# Substitutions in an antibody Fv against a Marinobacter DUF6527 family protein

A loop glutamate is the only acidic residue in this site on the DUF6527 family protein of Marinobacter sp. The site is otherwise made largely of strands, and the starting antibody Fv meets the glutamate with an arginine, aromatic rings and an isoleucine. All structures and outcomes here are computed predictions, not measurements.

Target sequence: MSWLKRLFIWFRDLNQRKNSNRPATRNCKIEEPPVVYSCIAVVTTPPKGNQLDRQTVYCVVNRQRMKWSMMSCPCGCGDSITLSLQAIHKPHWSLSQTESLRPTLYPSVWRDVGCFSHFWVRDGRVFWCADTGFPPVRSRF

Starting Fv: VH: QVQLVQSGAEVKKPGSSVKVSCKVSGGTFNRFSYNWVRQAPGQGLEWMGRIDLILGSTNYAQKFQGRVTITADESTSTAYMELSSLRSEDTAVYYCARSGLLGTLYIWGQGTMVTVSS VL: DIQMTQSPSSLSASVGDRVTITCQASQDIWHMLNWYQHKPGKAPNLLISDASTLKTGVPSRFSGSGSGTHFTFTISSLQPEDIATYYCQHGYQVDAVTFGQGTKLEIK

The two are predicted to dock like this:
Amino acid sequence: MSWLKRLFIWFRDLNQRKNSNRPATRNCKIEEPPVVYSCIAVVTTPPKGNQLDRQTVYCVVNRQRMKWSMMSCPCGCGDSITLSLQAIHKPHWSLSQTESLRPTLYPSVWRDVGCFSHFWVRDGRVFWCADTGFPPVRSRF
Amino acid sequence: QVQLVQSGAEVKKPGSSVKVSCKVSGGTFNRFSYNWVRQAPGQGLEWMGRIDLILGSTNYAQKFQGRVTITADESTSTAYMELSSLRSEDTAVYYCARSGLLGTLYIWGQGTMVTVSS
Amino acid sequence: DIQMTQSPSSLSASVGDRVTITCQASQDIWHMLNWYQHKPGKAPNLLISDASTLKTGVPSRFSGSGSGTHFTFTISSLQPEDIATYYCQHGYQVDAVTFGQGTKLEIK
Repeated sequence: MSWLKRLFIWFRDLNQRKNSNRPATRNCKIEEPPVVYSCIAVVTTPPKGNQLDRQTVYCVVNRQRMKWSMMSCPCGCGDSITLSLQAIHKPHWSLSQTESLRPTLYPSVWRDVGCFSHFWVRDGRVFWCADTGFPPVRSRF
Repeated sequence: QVQLVQSGAEVKKPGSSVKVSCKVSGGTFNRFSYNWVRQAPGQGLEWMGRIDLILGSTNYAQKFQGRVTITADESTSTAYMELSSLRSEDTAVYYCARSGLLGTLYIWGQGTMVTVSS
Repeated sequence: DIQMTQSPSSLSASVGDRVTITCQASQDIWHMLNWYQHKPGKAPNLLISDASTLKTGVPSRFSGSGSGTHFTFTISSLQPEDIATYYCQHGYQVDAVTFGQGTKLEIK
């Protein structure tokens, strides 16, 4: 059986769930998701992907400039994520820190391999996008 | 509750220097950047520079390059701004304000009036 | 350097009016635009970070929107305590921060 047919069926089923008005028919409490990333660690040497602390977003710096951000994938799959913080790269992200000392990333992260997680990081909290698990069709960032 | 407490008002003569302090109380000092912003009478807010204790860098607005020095003393949790070769147009209220990795100024000091007159 | 242009420079409005202030950046700053309130005799105060995020404790009548180069700040129902000068500021280039020229808001 073709894996493309499996992806198409899964795609169709997710879209039908979206179009069922499931979110619009629920009167759910509005809750902030839990803190996943409690701090930022500034480092000059990139940590090994299998040695990342799960609650830490790393900021890799060189010559006092932010180059990369690294973190464990918030889905729990065990993979590491590496994002460029360099404006000349496409895509690139910004890493900010509020008074809470917790990380915020902009824009969203959509993995193009593995679990295909799609999420925002705001003040250390992970906000999942509805298309998590779908491969990106075209990069929107 | 984090506060940025600035040193008191100063009256200075032209050609002299002023050094304004900004002490952090009630929180962490060395995980932030400290910015200096002034407002001359009848004018808007003007950014002068910052010291970044996260990345270890210091930046100055081009207008003040060569006259301003921004420093920090971690042992006293205090940032400083020194402005040299004072002129009457340097009469202003000087604010410290702190940011994280980017440029949002979350917490501001109460301001320090510096008057430059003969 | 990124230039920030506010409009209008001054504004008079009545209590209960909807007030709108705009800010234009000379280049794309994504959503990295902040709004501050500055009352006479007090320090500036952050109201809105990153175009639309209300600082904790700021009344809900304040709002912001926009991205790229064009941003809007709104007070939905003006109150007497909202008399102040309002400034936009980009947080995009931390080594060359600039403010808009300010908008002085007065009550009729």

Binder residues are marked HC (heavy chain) or LC (light chain), and all others belong to the target. Numbering runs sequentially along each chain and follows no antibody scheme. Each variant is built on and compared with the parent sequence, meaning the best design so far.

In the starting model, HC R98 forms a salt bridge with the glutamate, target E99, and CDR-H3 lies along target residues 95 to 99. CDR-H2 faces target Q64 and M66, while CDR-L1 covers target H92 and Y106.

## HC L55->P

HC L55, in CDR-H2, rests against target M66. Replacing it with proline is predicted to be strongly deleterious. The variant yields no reliable pose from which to read contacts. Proline restricts the backbone and lacks an amide hydrogen, so it may distort the loop.

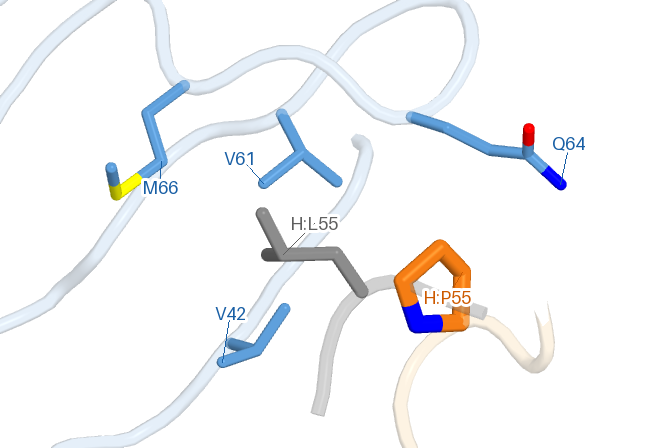
HC L55->P near target V42, V61, Q64 and M66, with the old side chain in gray, the new one in orange and target residues in blue. Only one of the repeated predictions is pictured each time, with dashes for its possible hydrogen bonds; the text counts only contacts that most of the models share.

## HC Y106->I

The ring of HC Y106, in CDR-H3, lies against target T98 and E99. With isoleucine, the modelled interface deteriorates sharply, and the Fv cannot be placed with confidence. A shorter, branched side chain probably cannot supply the broad face that tyrosine presents to this stretch.

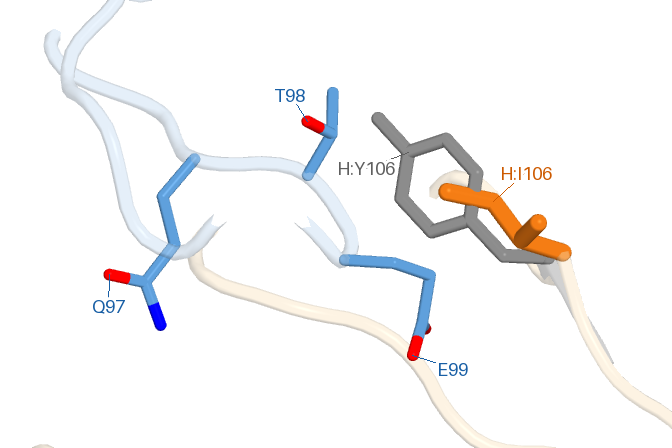
HC Y106->I beside target Q97, T98 and E99.

## HC G100->P

HC G100, in CDR-H3, only grazes target Q97. Proline here is predicted to be beneficial and enters the parent sequence.

Its ring contacts target Q97 and T98. The neighbouring HC L101 gains backbone hydrogen bonds with Q97, including a backbone-to-backbone pairing, while the HC R31 backbone loses its bond to that residue. LC M32 also reaches target S94. Replacing flexible glycine with proline plausibly holds CDR-H3 in a shape that pairs with the target strand.

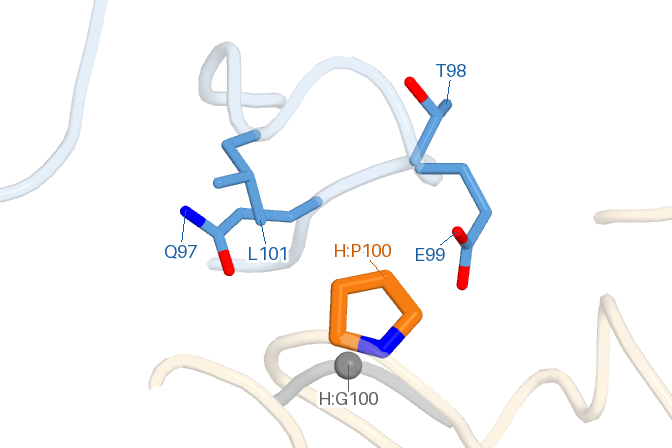
HC G100->P with target Q97, T98, E99 and L101.

## HC L101->F

HC L101 sits among target M66, L95, S96 and Q97, with its backbone bonded to Q97. Phenylalanine is predicted to be harmful. The ring keeps those neighbours and extends to target I40 and C59, but the Q97 hydrogen bonds disappear, as does the LC M32 contact with target S94. The extra bulk probably pushes the loop off the strand, at a cost that the added packing does not repay.

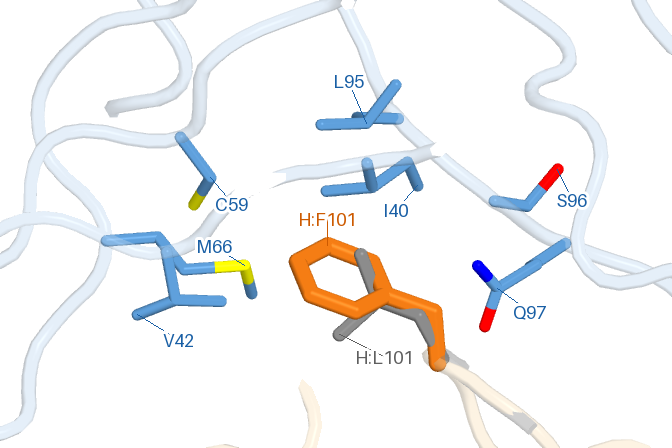
HC L101->F among target I40, C59, M66, L95, S96 and Q97.

## LC V94->Q

LC V94, in CDR-L3, makes marginal contact with target M66. The modelled interface improves with glutamine, and the substitution is carried forward.

LC Q94 hydrogen-bonds to the backbone of target Q64 and M66 and lies along R65 and M66. In addition, LC D95 forms a salt bridge with R65, and HC L102 meets M66. The longer side chain and its amide appear to reach backbone groups that valine cannot engage.

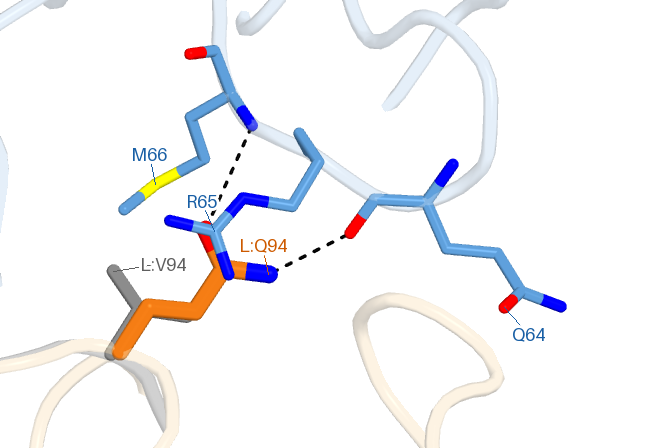
LC V94->Q next to target Q64, R65 and M66.

## HC L101->P

Proline replaces the leucine that touches target M66 and L95 through Q97 and bonds to Q97 through its backbone. The change is predicted to be very harmful.

The pose shifts, leaving HC P101 only brushing Q97. HC P100 now meets target L101, and HC L102 meets I40 and C59. However, HC L55 leaves M66, and both HC G56 and LC Q94 lose their hydrogen bonds to Q64. Proline likely removes both the reach of the side chain and the amide hydrogen available for strand pairing.

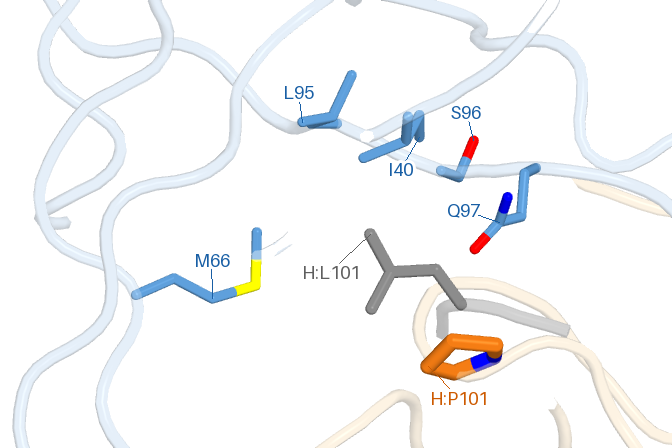
HC L101->P with target I40, M66, L95, S96 and Q97.

## HC L101->A

Alanine trims the same leucine, lodged between target M66 and the L95 to Q97 strand, to a methyl group. The modelled interface deteriorates severely, and no dependable pose emerges. Because alanine retains an ordinary backbone amide, the result suggests that the leucine side chain itself helps seat the loop.

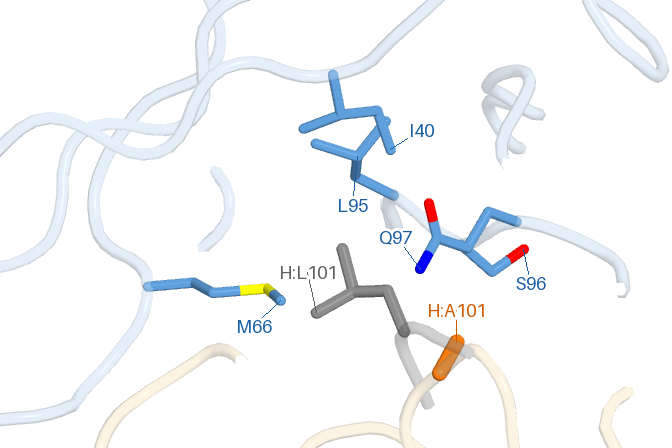
HC L101->A with target I40, M66, L95, S96 and Q97.

## HC F32->Y + LC W30->R

HC F32, in CDR-H1, contacts target E99 and L101, while LC W30, in CDR-L1, covers target H92, W93, S94 and Y106. Together the substitutions are predicted to be neutral, and neither is kept.

HC Y32 has the same partners as before. LC R30 lies against target H92 and Y106 and hydrogen-bonds to their backbones, but gives up W93 and S94. The salt bridge from LC D95 to target R65 is also lost, so gains and losses may roughly cancel.

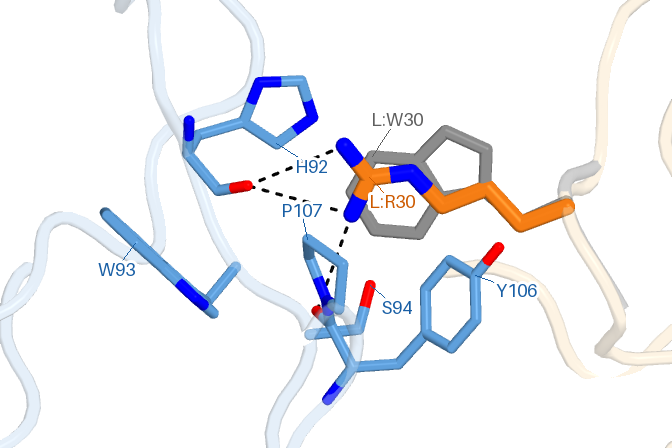
LC W30->R beside target H92, W93, S94, Y106 and P107.

## HC R31->M

In the parent sequence, HC R31 of CDR-H1 leans on target L101. Methionine is predicted to be harmless but brings no gain and is not adopted. It makes the same contact, which suggests that arginine acts here through its aliphatic stem more than its charge.

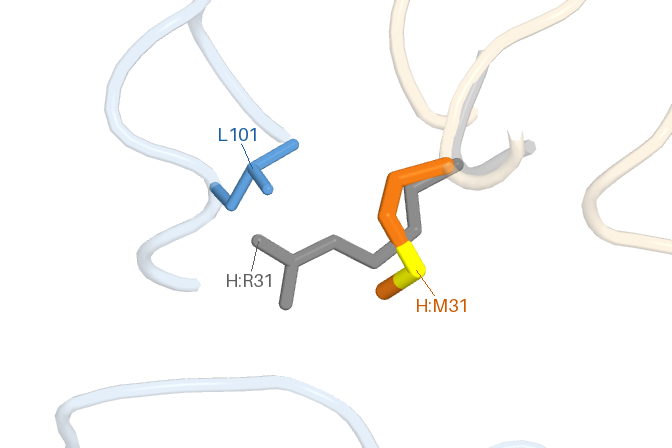
HC R31->M beside target L101.

## HC L101->T

Threonine puts a small, polar, beta-branched side chain where leucine contacts target M66, L95, S96 and Q97. This is predicted to be highly deleterious. Only the S96 contact survives at this position, and the Q97 hydrogen bonds are gone. HC L55 also loses a contact with target V42, and LC Q94 its bond to Q64. Threonine is probably too short and too polar for the surface around M66 and L95.

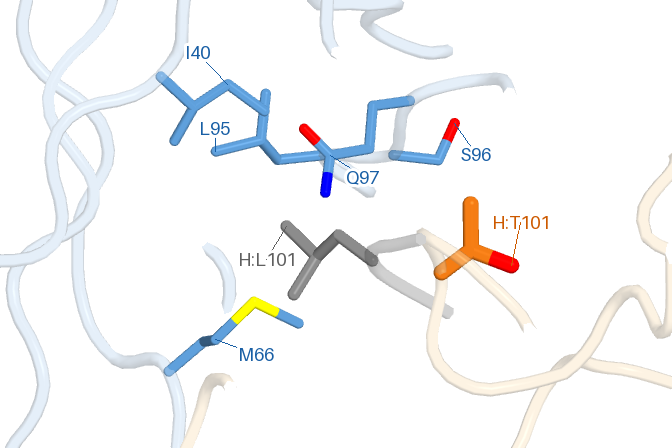
HC L101->T with target I40, M66, L95, S96 and Q97.

## LC W30->F + LC H31->N

LC W30 spans target H92, W93, S94 and Y106, and the adjacent LC H31 also touches target Y106. The pair of substitutions is predicted to be helpful, and both join the parent sequence.

LC F30 keeps the partners of tryptophan and adds target P107, while LC N31 stays on target Y106. Elsewhere, LC Y92 gains a hydrogen bond to target H92. Smaller side chains may let the light chain settle more closely, although the benefit cannot be assigned to either substitution alone.

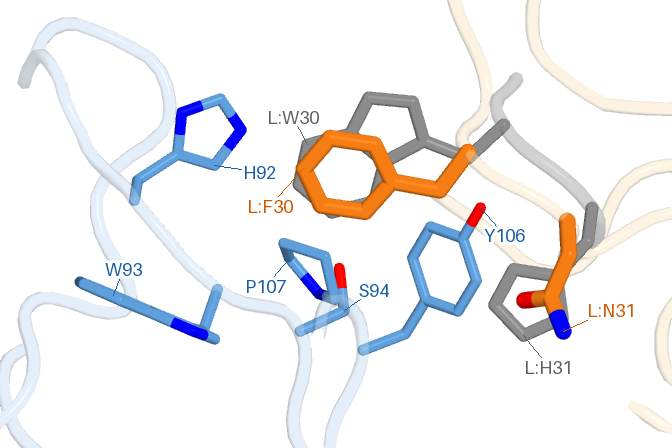
LC W30->F + LC H31->N against target H92, W93, S94, Y106 and P107.

## HC I54->T

HC I54, in CDR-H2, only skims target V42 and Q97. With threonine the modelled interface is essentially unchanged, and the parent sequence stands. HC T54 keeps a faint contact with V42. The position seems too peripheral for this change in polarity to matter.

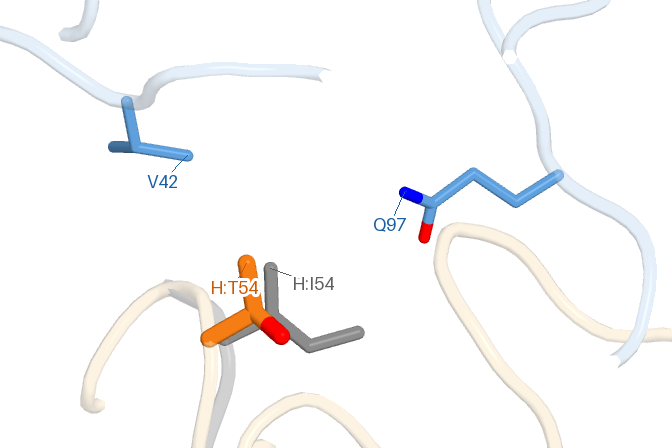
HC I54->T near target V42 and Q97.

## HC R31->A

Alanine removes the charge and most of the length of HC R31, which rests on target L101. The substitution is predicted to be neutral and is not retained. Even alanine touches target L101, so this contact apparently needs only the atoms nearest the backbone.

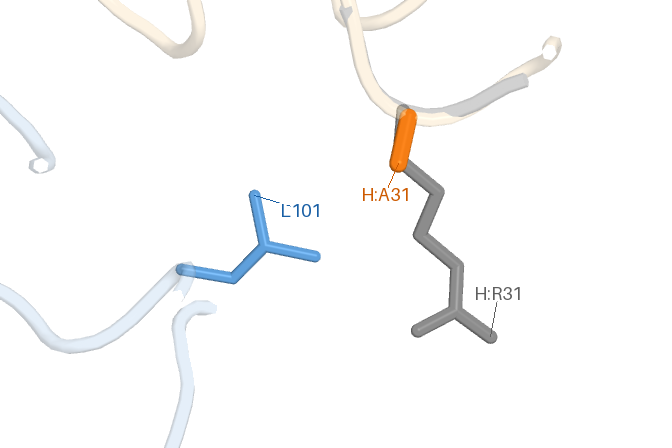
HC R31->A beside target L101.

## HC S57->T + LC F30->I

HC S57, in CDR-H2, abuts target Q64, and LC F30 covers target H92, W93, S94, Y106 and P107. The modelled interface deteriorates in this variant. HC T57 still meets Q64, whereas LC I30 retains only target Y106. The reduced reach of isoleucine is the likelier cause, but neither substitution is tested alone.

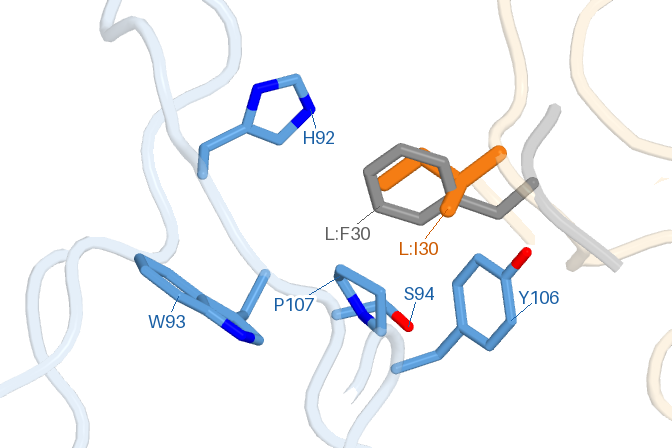
LC F30->I with target H92, W93, S94, Y106 and P107.

## HC L55->T

HC L55 lies against target V42 and M66 in the parent sequence. Threonine is predicted to be harmless, though it offers no advantage and leucine stays. HC T55 holds M66 but not V42, and the contacts of HC F32 with target E99 and HC S57 with Q64 lapse. The contacts do not explain why these losses cost so little.

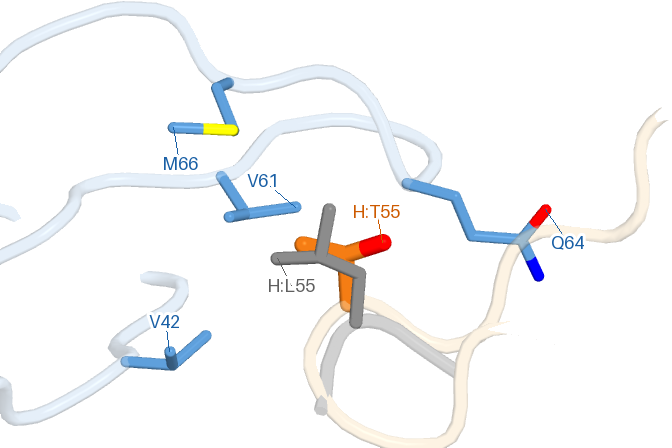
HC L55->T near target V42, V61, Q64 and M66.

## HC L55->K

Lysine brings a positive charge to the same position over target V42 and M66. The predicted effect is neutral, leaving the parent sequence as it is. HC K55 touches M66, presumably through its methylene groups, while LC Q94 loses its bond to the Q64 backbone. Tolerance of both lysine and threonine supports a backbone explanation for the proline result at this position.

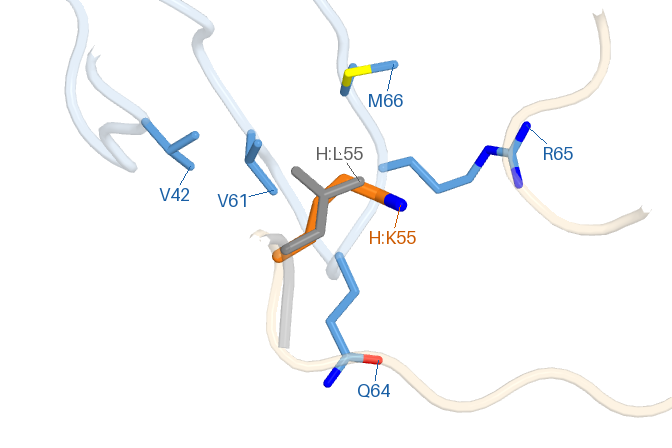
HC L55->K near target V42, V61, Q64, R65 and M66.

## HC F32->Y + LC D95->E

HC F32 sits against target E99 and L101, and LC D95, in CDR-L3, is salt-bridged to target R65. The modelled interface neither improves nor deteriorates appreciably, and the pair is not adopted. HC Y32 keeps only target L101, and LC E95 hardly reaches R65. The salt bridge may therefore contribute little, unless tyrosine offsets its loss.

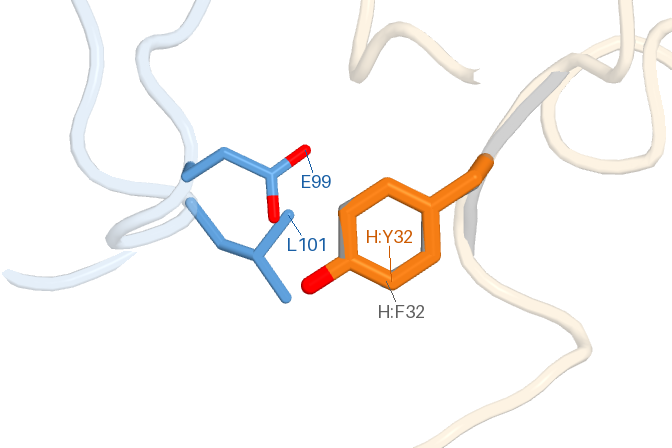
HC F32->Y beside target E99 and L101.

## HC G100->P + LC W30->F + LC H31->N + LC V94->Q

The best design overall carries these four substitutions. Its interface is modelled with confidence and is predicted to be far better than that of the starting Fv.

Final Fv: VH: QVQLVQSGAEVKKPGSSVKVSCKVSGGTFNRFSYNWVRQAPGQGLEWMGRIDLILGSTNYAQKFQGRVTITADESTSTAYMELSSLRSEDTAVYYCARSPLLGTLYIWGQGTMVTVSS VL: DIQMTQSPSSLSASVGDRVTITCQASQDIFNMLNWYQHKPGKAPNLLISDASTLKTGVPSRFSGSGSGTHFTFTISSLQPEDIATYYCQHGYQQDAVTFGQGTKLEIK

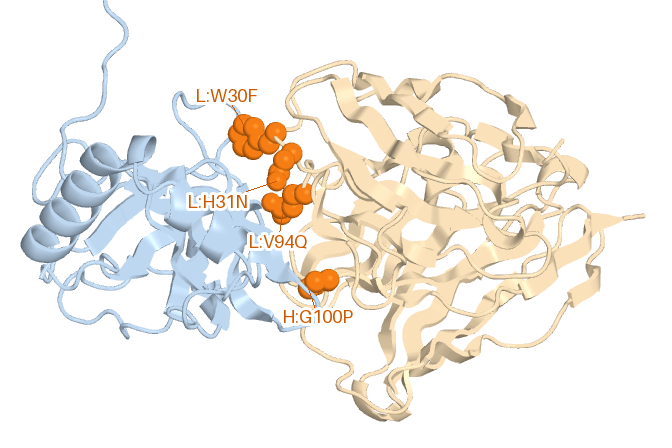
The whole final complex, with the target in pale blue, the binder in pale orange and the side chains that differ from the start as orange spheres.

## What the predictions favor at this site

The predictions favor a CDR-H3 that pairs with the target backbone at Q97, with proline at HC 100 and a medium-sized aliphatic side chain at HC 101, where leucine surpasses every replacement tried. Beside target T98 and E99, they strongly prefer tyrosine to isoleucine at HC 106. The salt bridge from HC R98 to E99 persists in the final model, though its importance is untested.

On the light chain, they favor a long polar side chain such as glutamine at LC 94, bonding to the backbone of target Q64 and M66. LC 30 appears to need enough reach to span target H92 and Y106, and phenylalanine paired with LC N31 fares best.

HC 31, HC 54 and HC 55 accept side chains of quite different chemistry without predicted gain. The changes to avoid are proline at HC 55 or HC 101, a smaller or bulkier residue at HC 101, and isoleucine in place of the ring at HC 106 or, less certainly, LC 30.